# Mutating a minibinder against a DUF4198 protein

The target was a DUF4198 domain-containing protein from Pseudomonadota.

Target sequence: MKWLAMLTLLFATQASAHHGWSEYDADKPLQLKGTIEESGYTHPHGYVRLKTAAKTWLVVLAPPSRMENRGLAKDALAKGNTATVHGYPHRTKPDELRAERITIGDKTTELR

Starting binder: QPLSDRGRNVDEVIADARREYRQVRRALIAQGFSPELVRAELLELEEDLRVDIRRARERARRRAAQ

A model of the two together, with the target as the first chain:
Amino acid sequence: MKWLAMLTLLFATQASAHHGWSEYDADKPLQLKGTIEESGYTHPHGYVRLKTAAKTWLVVLAPPSRMENRGLAKDALAKGNTATVHGYPHRTKPDELRAERITIGDKTTELR
Amino acid sequence: QPLSDRGRNVDEVIADARREYRQVRRALIAQGFSPELVRAELLELEEDLRVDIRRARERARRRAAQ
Repeated sequence: MKWLAMLTLLFATQASAHHGWSEYDADKPLQLKGTIEESGYTHPHGYVRLKTAAKTWLVVLAPPSRMENRGLAKDALAKGNTATVHGYPHRTKPDELRAERITIGDKTTELR
Repeated sequence: QPLSDRGRNVDEVIADARREYRQVRRALIAQGFSPELVRAELLELEEDLRVDIRRARERARRRAAQ
């Protein structure tokens, strides 16, 4: 029984890392503008580390399939590109935001 | 390419939604994520795709009323 409880805790921890919208505070919308310092184009969610004037944010994006289908290719997230994101801050992680929309150049991509 | 919702009719949005669901499901399974994570991600995706289809239907109704 204790072995099963330990395995359940590990499994629950893994499941909580999927970045569900409920983990983010929809009552506190933010718009961030900055420079991409790092990006990932991976499942379950892409990401950028966005250096803003105040701090560097981990910005959670959409799955690569959604981004590709909506015309946001991997190379648009290259280091050095300027991006503007609209999203919601994580309820407990102060430097994490999940983006509903991202603008690079003159192109805005809906992520939700 | 243009914004994903711009210029697409309802049937195209539905077809795109079905294709996206299959693409994401296949990628998650192929990458070996746990069944719990796969279910959670696909449930969230389904909700988002349902909103996409609803918005496309609303746009079609607005165009029909003009």

Every structure and binding change described here came from computational prediction, with nothing measured experimentally.

## 1. Q1M/F33R

Q1M/F33R was predicted to impair binding, so the starting design remained the baseline. In a binder loop, Phe33 had rested against target His43 and Pro44, which Arg33 only grazed. Those rings probably suited an aromatic partner better than a flexible cation, although the binder's N-terminal mutation also removed a marginal contact with target Asn69.

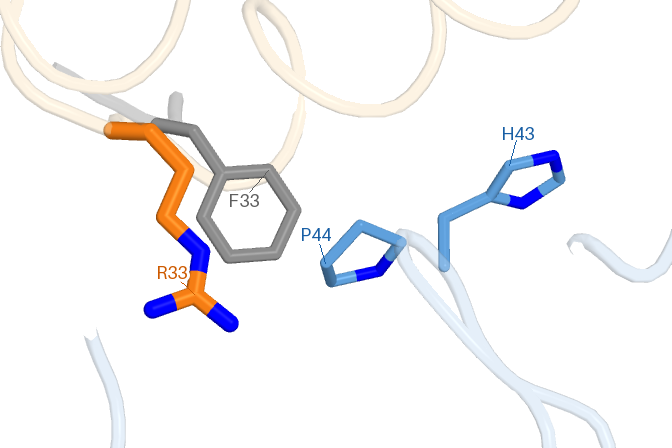
F33R beside target His43 and Pro44, with the old side chain gray, the new one orange and target residues blue. These views use one predicted model apiece and draw its polar contacts as dashes; a bond that most other predictions lack is treated as absent in the text.

## 2. Q23N/E44F

The Q23N/E44F variant was a poorer predicted binder and was dropped. In binder helix 2, shortening Gln23 cost a hydrogen bond to target Asn69. In helix 3, Glu44 had hydrogen-bonded to the backbone of target Trp21 and paired with Arg98. Phenylalanine could do neither and lay against target Gly20 in a shifted pose. Either polar loss may have mattered.

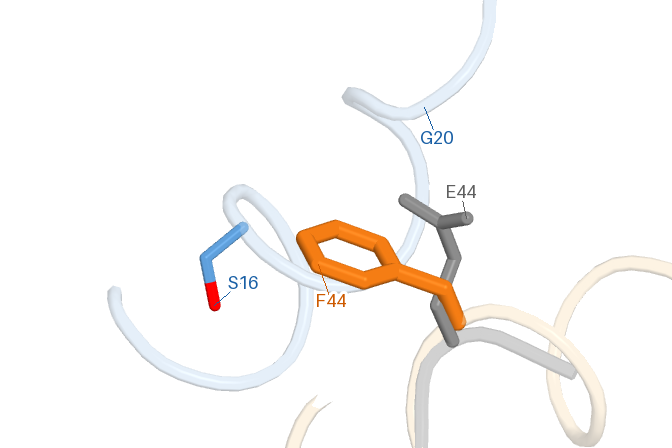
E44F near target Ser16 and Gly20, with the old binder superposed on the new pose.

## 3. A40Q/D48W

A40Q/D48W brought a large predicted loss and was discarded. On binder helix 3, Ala40 had contacted target His18, and Asp48 had formed a salt bridge with target Arg66. The variant could not be placed reliably, leaving added bulk and lost charge as plausible but unconfirmed causes.

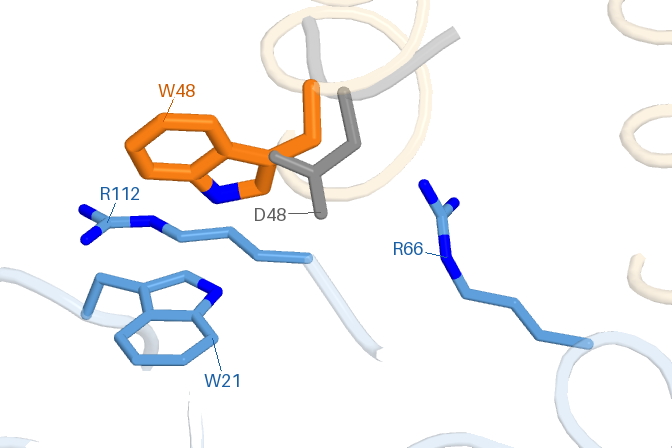
D48W with target Trp21, Arg66 and Arg112.

## 4. E44D

E44D was predicted to improve binding and became the baseline. The shorter acid kept the salt bridge to target Arg98 but gave up its contacts with target Trp21, which instead gained a hydrogen bond from binder Asp48. Aspartate seemed to preserve the useful charge while letting its helical neighbour engage the tryptophan.

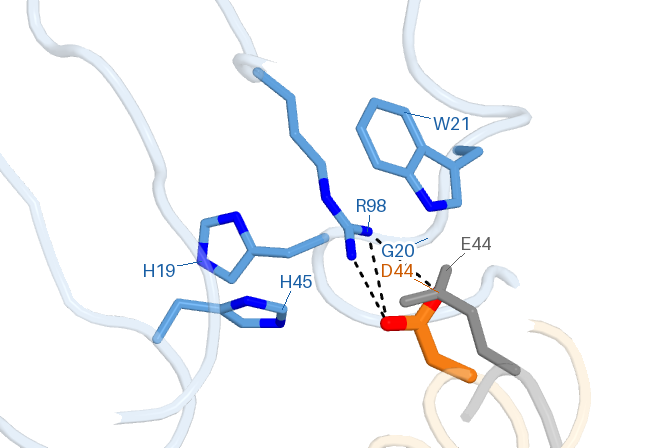
E44D among target His19, Gly20, Trp21, His45 and Arg98.

## 5. P2A/D52N

With P2A/D52N, the modelled interaction got much weaker, and the baseline stood. Binder position 2 had no lasting target contact before or after. Asp52, on binder helix 3, had bridged to target Arg66 and Arg70, whereas neutral Asn52 merely brushed Arg112. Losing those salt bridges was the likelier cause, though the pair did not isolate it.

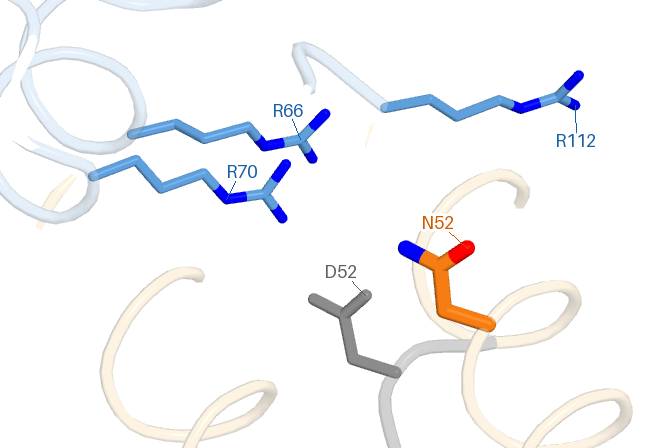
D52N with target Arg66, Arg70 and Arg112.

## 6. V24H/F33K

V24H/F33K was predicted to be strongly deleterious and was not kept. Binder Val24, on helix 2, and Phe33 had both leaned on target His43, with Phe33 also covering Pro44. No dependable pose emerged, but making both residues polar may have undone this nonpolar packing.

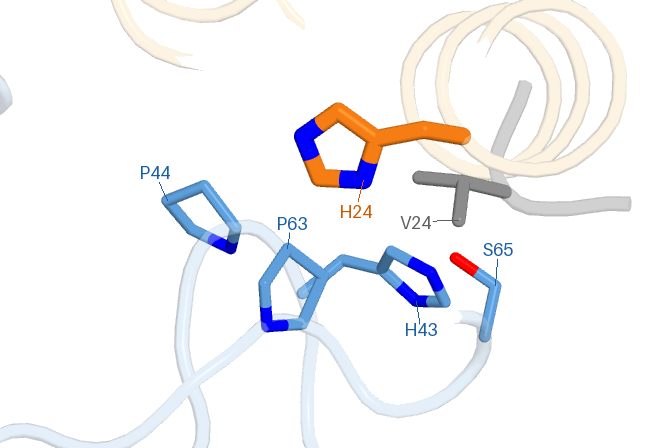
V24H near target His43, Pro44, Pro63 and Ser65.

## 7. L28D/D52N

L28D/D52N made a far poorer predicted binder, leaving the baseline unchanged. Leu28, on binder helix 2, had nestled against target His43 and Pro44, while Asp28 hardly reached His43. The binder moved, and its Asn52 hydrogen-bonded to the backbone of target Arg112. New salt bridges elsewhere apparently could not offset the contacts lost along target His43, Pro44 and His45.

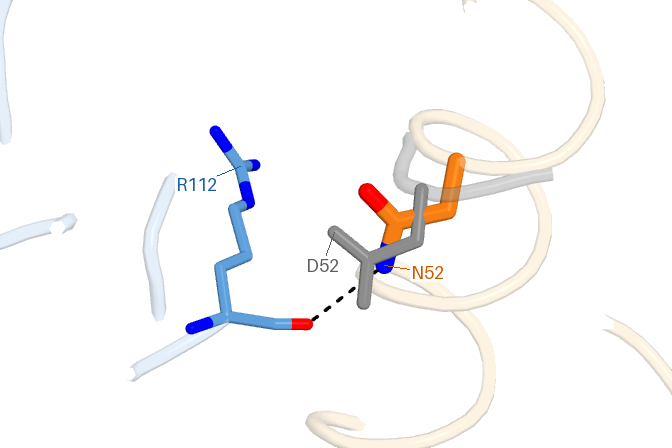
D52N beside target Arg112, with the old binder superposed on the new pose.

## 8. Q23N/E41L

Q23N/E41L was predicted to impair binding severely and was set aside. Binder Gln23 was only marginally engaged in this baseline, but Glu41, on helix 3, lay against target Pro44 and hydrogen-bonded to His45. Leucine could not supply that bond, making it the stronger suspect, although there was no trustworthy pose to inspect.

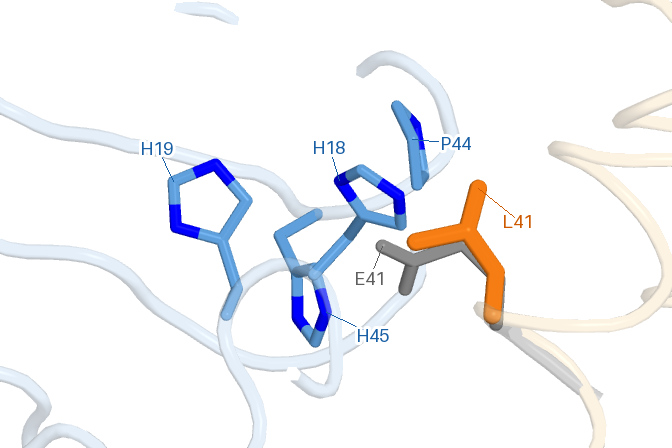
E41L near target His18, His19, Pro44 and His45, with the variant superposed on the earlier pose.

## 9. A17F/L37I

A17F/L37I gave a predicted gain, and both mutations joined E44D in the baseline. Position 17, on binder helix 2, made no persistent target contact as either residue. On helix 3, Leu37 had contacted target His18, while Ile37 just skimmed Pro44.

Elsewhere, binder Gln31 settled against target His43, and binder Glu20 paired with target Arg70, although binder Arg8 also approached that positive charge. Binder Asp52 lost both its salt bridges. The mutated residues' own contacts did not explain the gain, which may have been indirect.

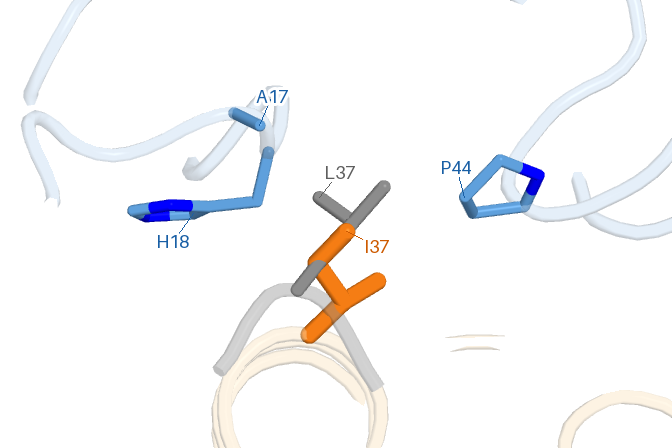
L37I with target Ala17, His18 and Pro44.

## 10. I37F/D52L

The modelled interaction became far weaker with I37F/D52L, and neither mutation was retained. Binder Ile37 and Asp52 had made glancing contacts with target Pro44 and Arg112, respectively, and their replacements found no stable partner. The pose changed, separating binder Leu28 from target His43 and binder Phe33 from target Pro44. That displacement probably mattered more than the light contacts lost directly.

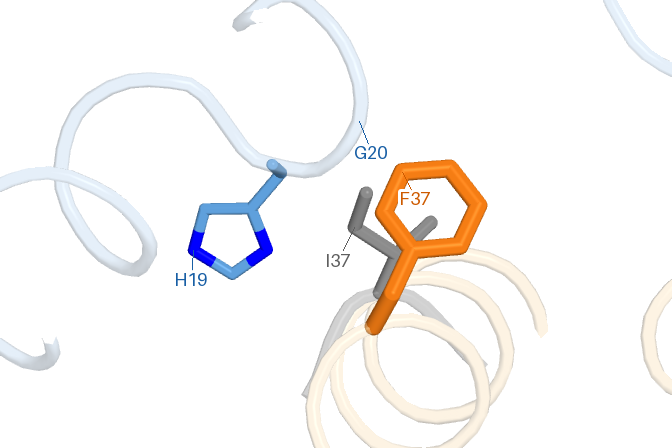
I37F near target His19 and Gly20, with the old binder superposed on the new pose.

## 11. F33Y/L49A

F33Y/L49A produced a large predicted loss and was rejected. Binder Tyr33 stayed against target Pro44 but exchanged packing with His43 for a hydrogen bond to its backbone. The binder shifted, and helix 2 lost contacts with target Pro63, Asn69 and Arg70. Position 49, on binder helix 3, had no regular target partner either way, but trimming it may have loosened the fold, so the hydroxyl could not be blamed alone.

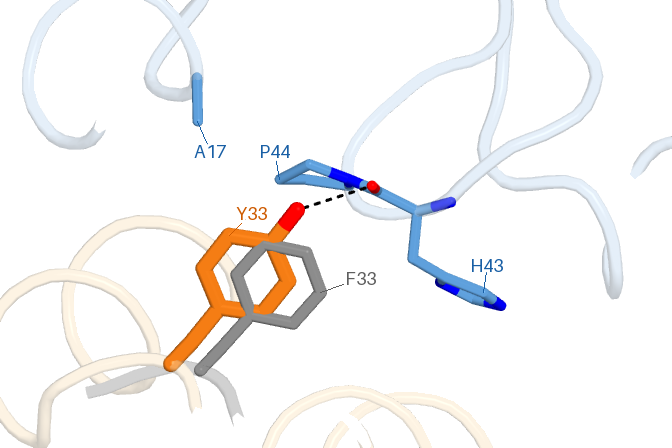
F33Y with target Ala17, His43 and Pro44.

## 12. V24D/D44E

V24D/D44E was predicted to be deleterious, and the baseline held. Binder position 24 traded nonpolar contact with target Pro63 for a hydrogen bond to Ser65. The restored binder Glu44 kept its bridge to target Arg98, contacted Trp21 and hydrogen-bonded to His45. These extra bonds did not account for the loss, which fitted the earlier preference for Asp44 but could also have reflected the cost of desolvating Asp24.

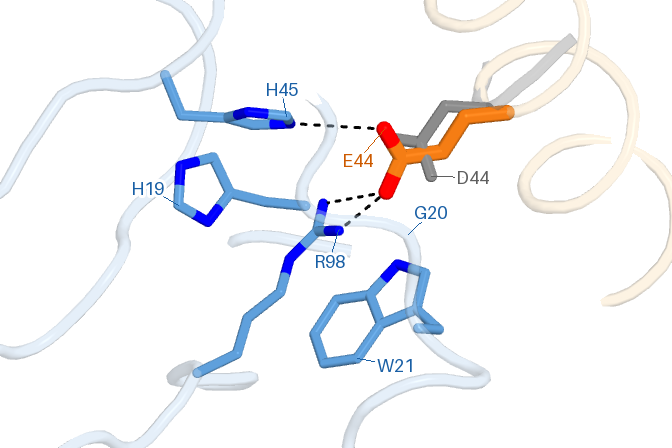
D44E among target His19, Gly20, Trp21, His45 and Arg98.

## 13. R19N/L28M

R19N/L28M yielded a poorer predicted binder and went no further. On binder helix 2, position 19 stayed at the fringe of target Asn69, while Met28 kept leucine's contact with target Pro44 but not His43. Binder Gln31 and Phe33 also left His43 as the pose moved, suggesting that branched leucine fitted here better than flexible methionine.

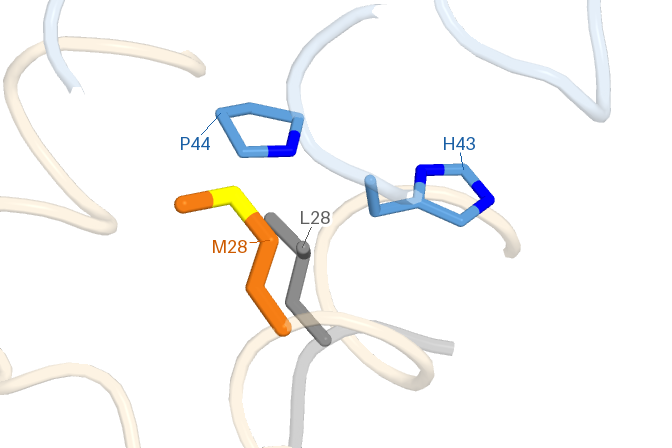
L28M beside target His43 and Pro44.

## 14. L28Y/F33M

L28Y/F33M was predicted to impair binding greatly, and the baseline was kept. It replaced both binder residues that spanned target His43 and Pro44. The variant's placement was too uncertain to read contacts from, but this patch may have required particular shapes as well as hydrophobicity.

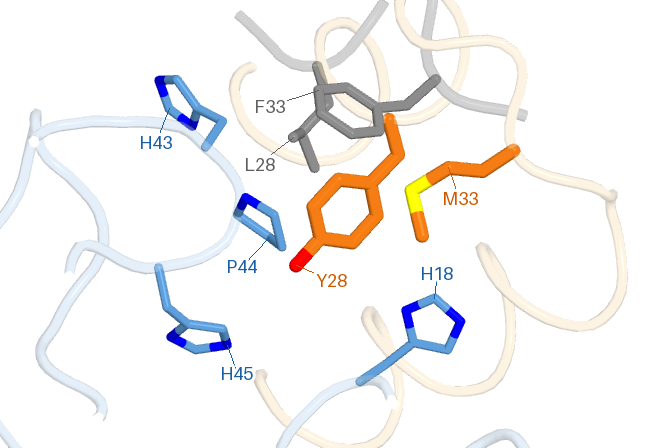
L28Y/F33M with target His18, His43, Pro44 and His45.

## 15. A27I/D52N

A27I/D52N was predicted to be beneficial, and both mutations entered the baseline. On binder helix 2, Ile27 contacted target His43 as alanine had, perhaps covering it more fully, although binder Glu20, Val24 and Gln31 each lost a contact.

Binder position 52 only brushed target Arg112, before and after. Unlike in variants 5 and 7, Asp52 had no salt bridges left to lose, which could explain why D52N was now tolerated. Neither mutation was tested alone.

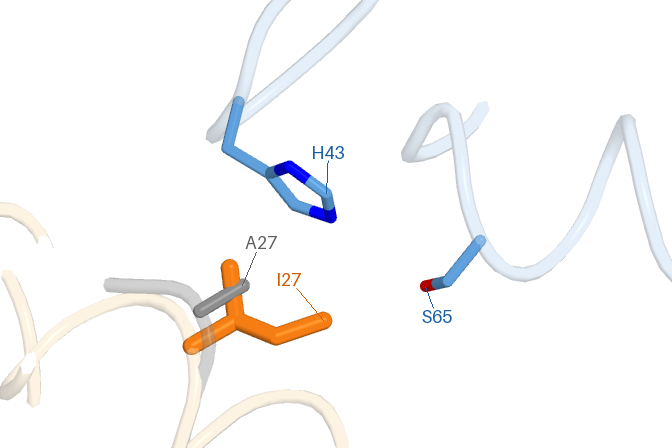
A27I beside target His43 and Ser65.

## 16. L28F/E41L

With L28F/E41L, the modelled interaction weakened sharply, and the variant was dropped. Binder Phe28 held target His43 but not Pro44, while binder Leu41 lay against target Pro44 and Pro63 without glutamate's hydrogen bond to His45. In the altered pose, binder Ile27 and Phe33 lost packing too. Both variants containing E41L thus fared badly, implicating that bond without isolating it.

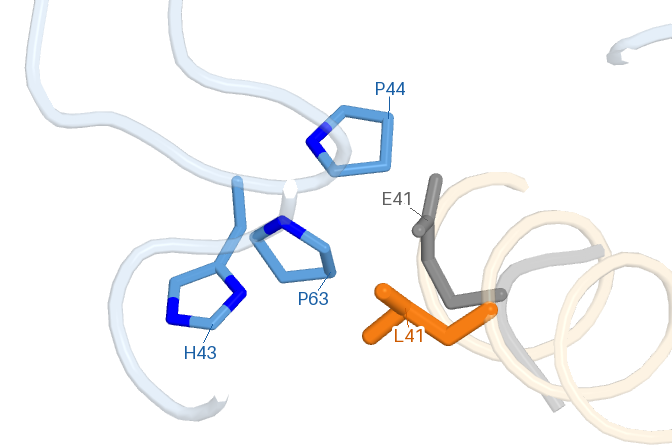
E41L near target His43, Pro44 and Pro63, with the old binder superposed on the new pose.

## The resulting design

The best design was variant 15, carrying A17F/A27I/L37I/E44D/D52N. It was a far better predicted binder than the start, with a confidently modelled interface.

Final binder: QPLSDRGRNVDEVIADFRREYRQVRRILIAQGFSPEIVRAELLDLEEDLRVNIRRARERARRRAAQ

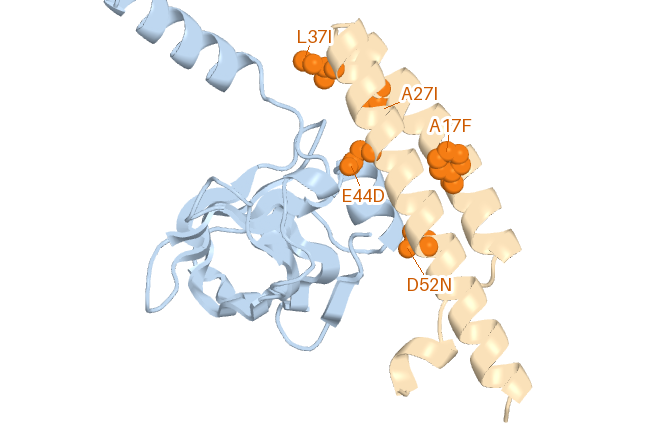
The final complex, with the target pale blue, the binder pale orange and side chains that differ from the start as orange spheres.

## What this target wants

The predictions favored a closely fitted nonpolar surface against target His43 and Pro44, supplied by binder Ile27, Leu28 and Phe33. Alongside it, they favored a hydrogen-bonding binder Glu41 for target His45, with small binder Ala40 against target His18 and binder Gln23 against target Ser65.

They also favored binder acids facing the target's arginines: Glu20 with Arg66, the short Asp44 with Arg98, Glu47 with Arg112, and Asp48 with Arg66 and Arg112. The last two acids also engaged target Trp21. Charge at binder position 52 appeared dispensable once it no longer formed salt bridges.

Most mutations came in pairs, so individual blame remained tentative. Still, the predictions argued against charged residues at binder positions 24, 28 and 33, against reshaping Leu28 or Phe33, and against hydrophobic replacements for the acids at 41, 44 and 48.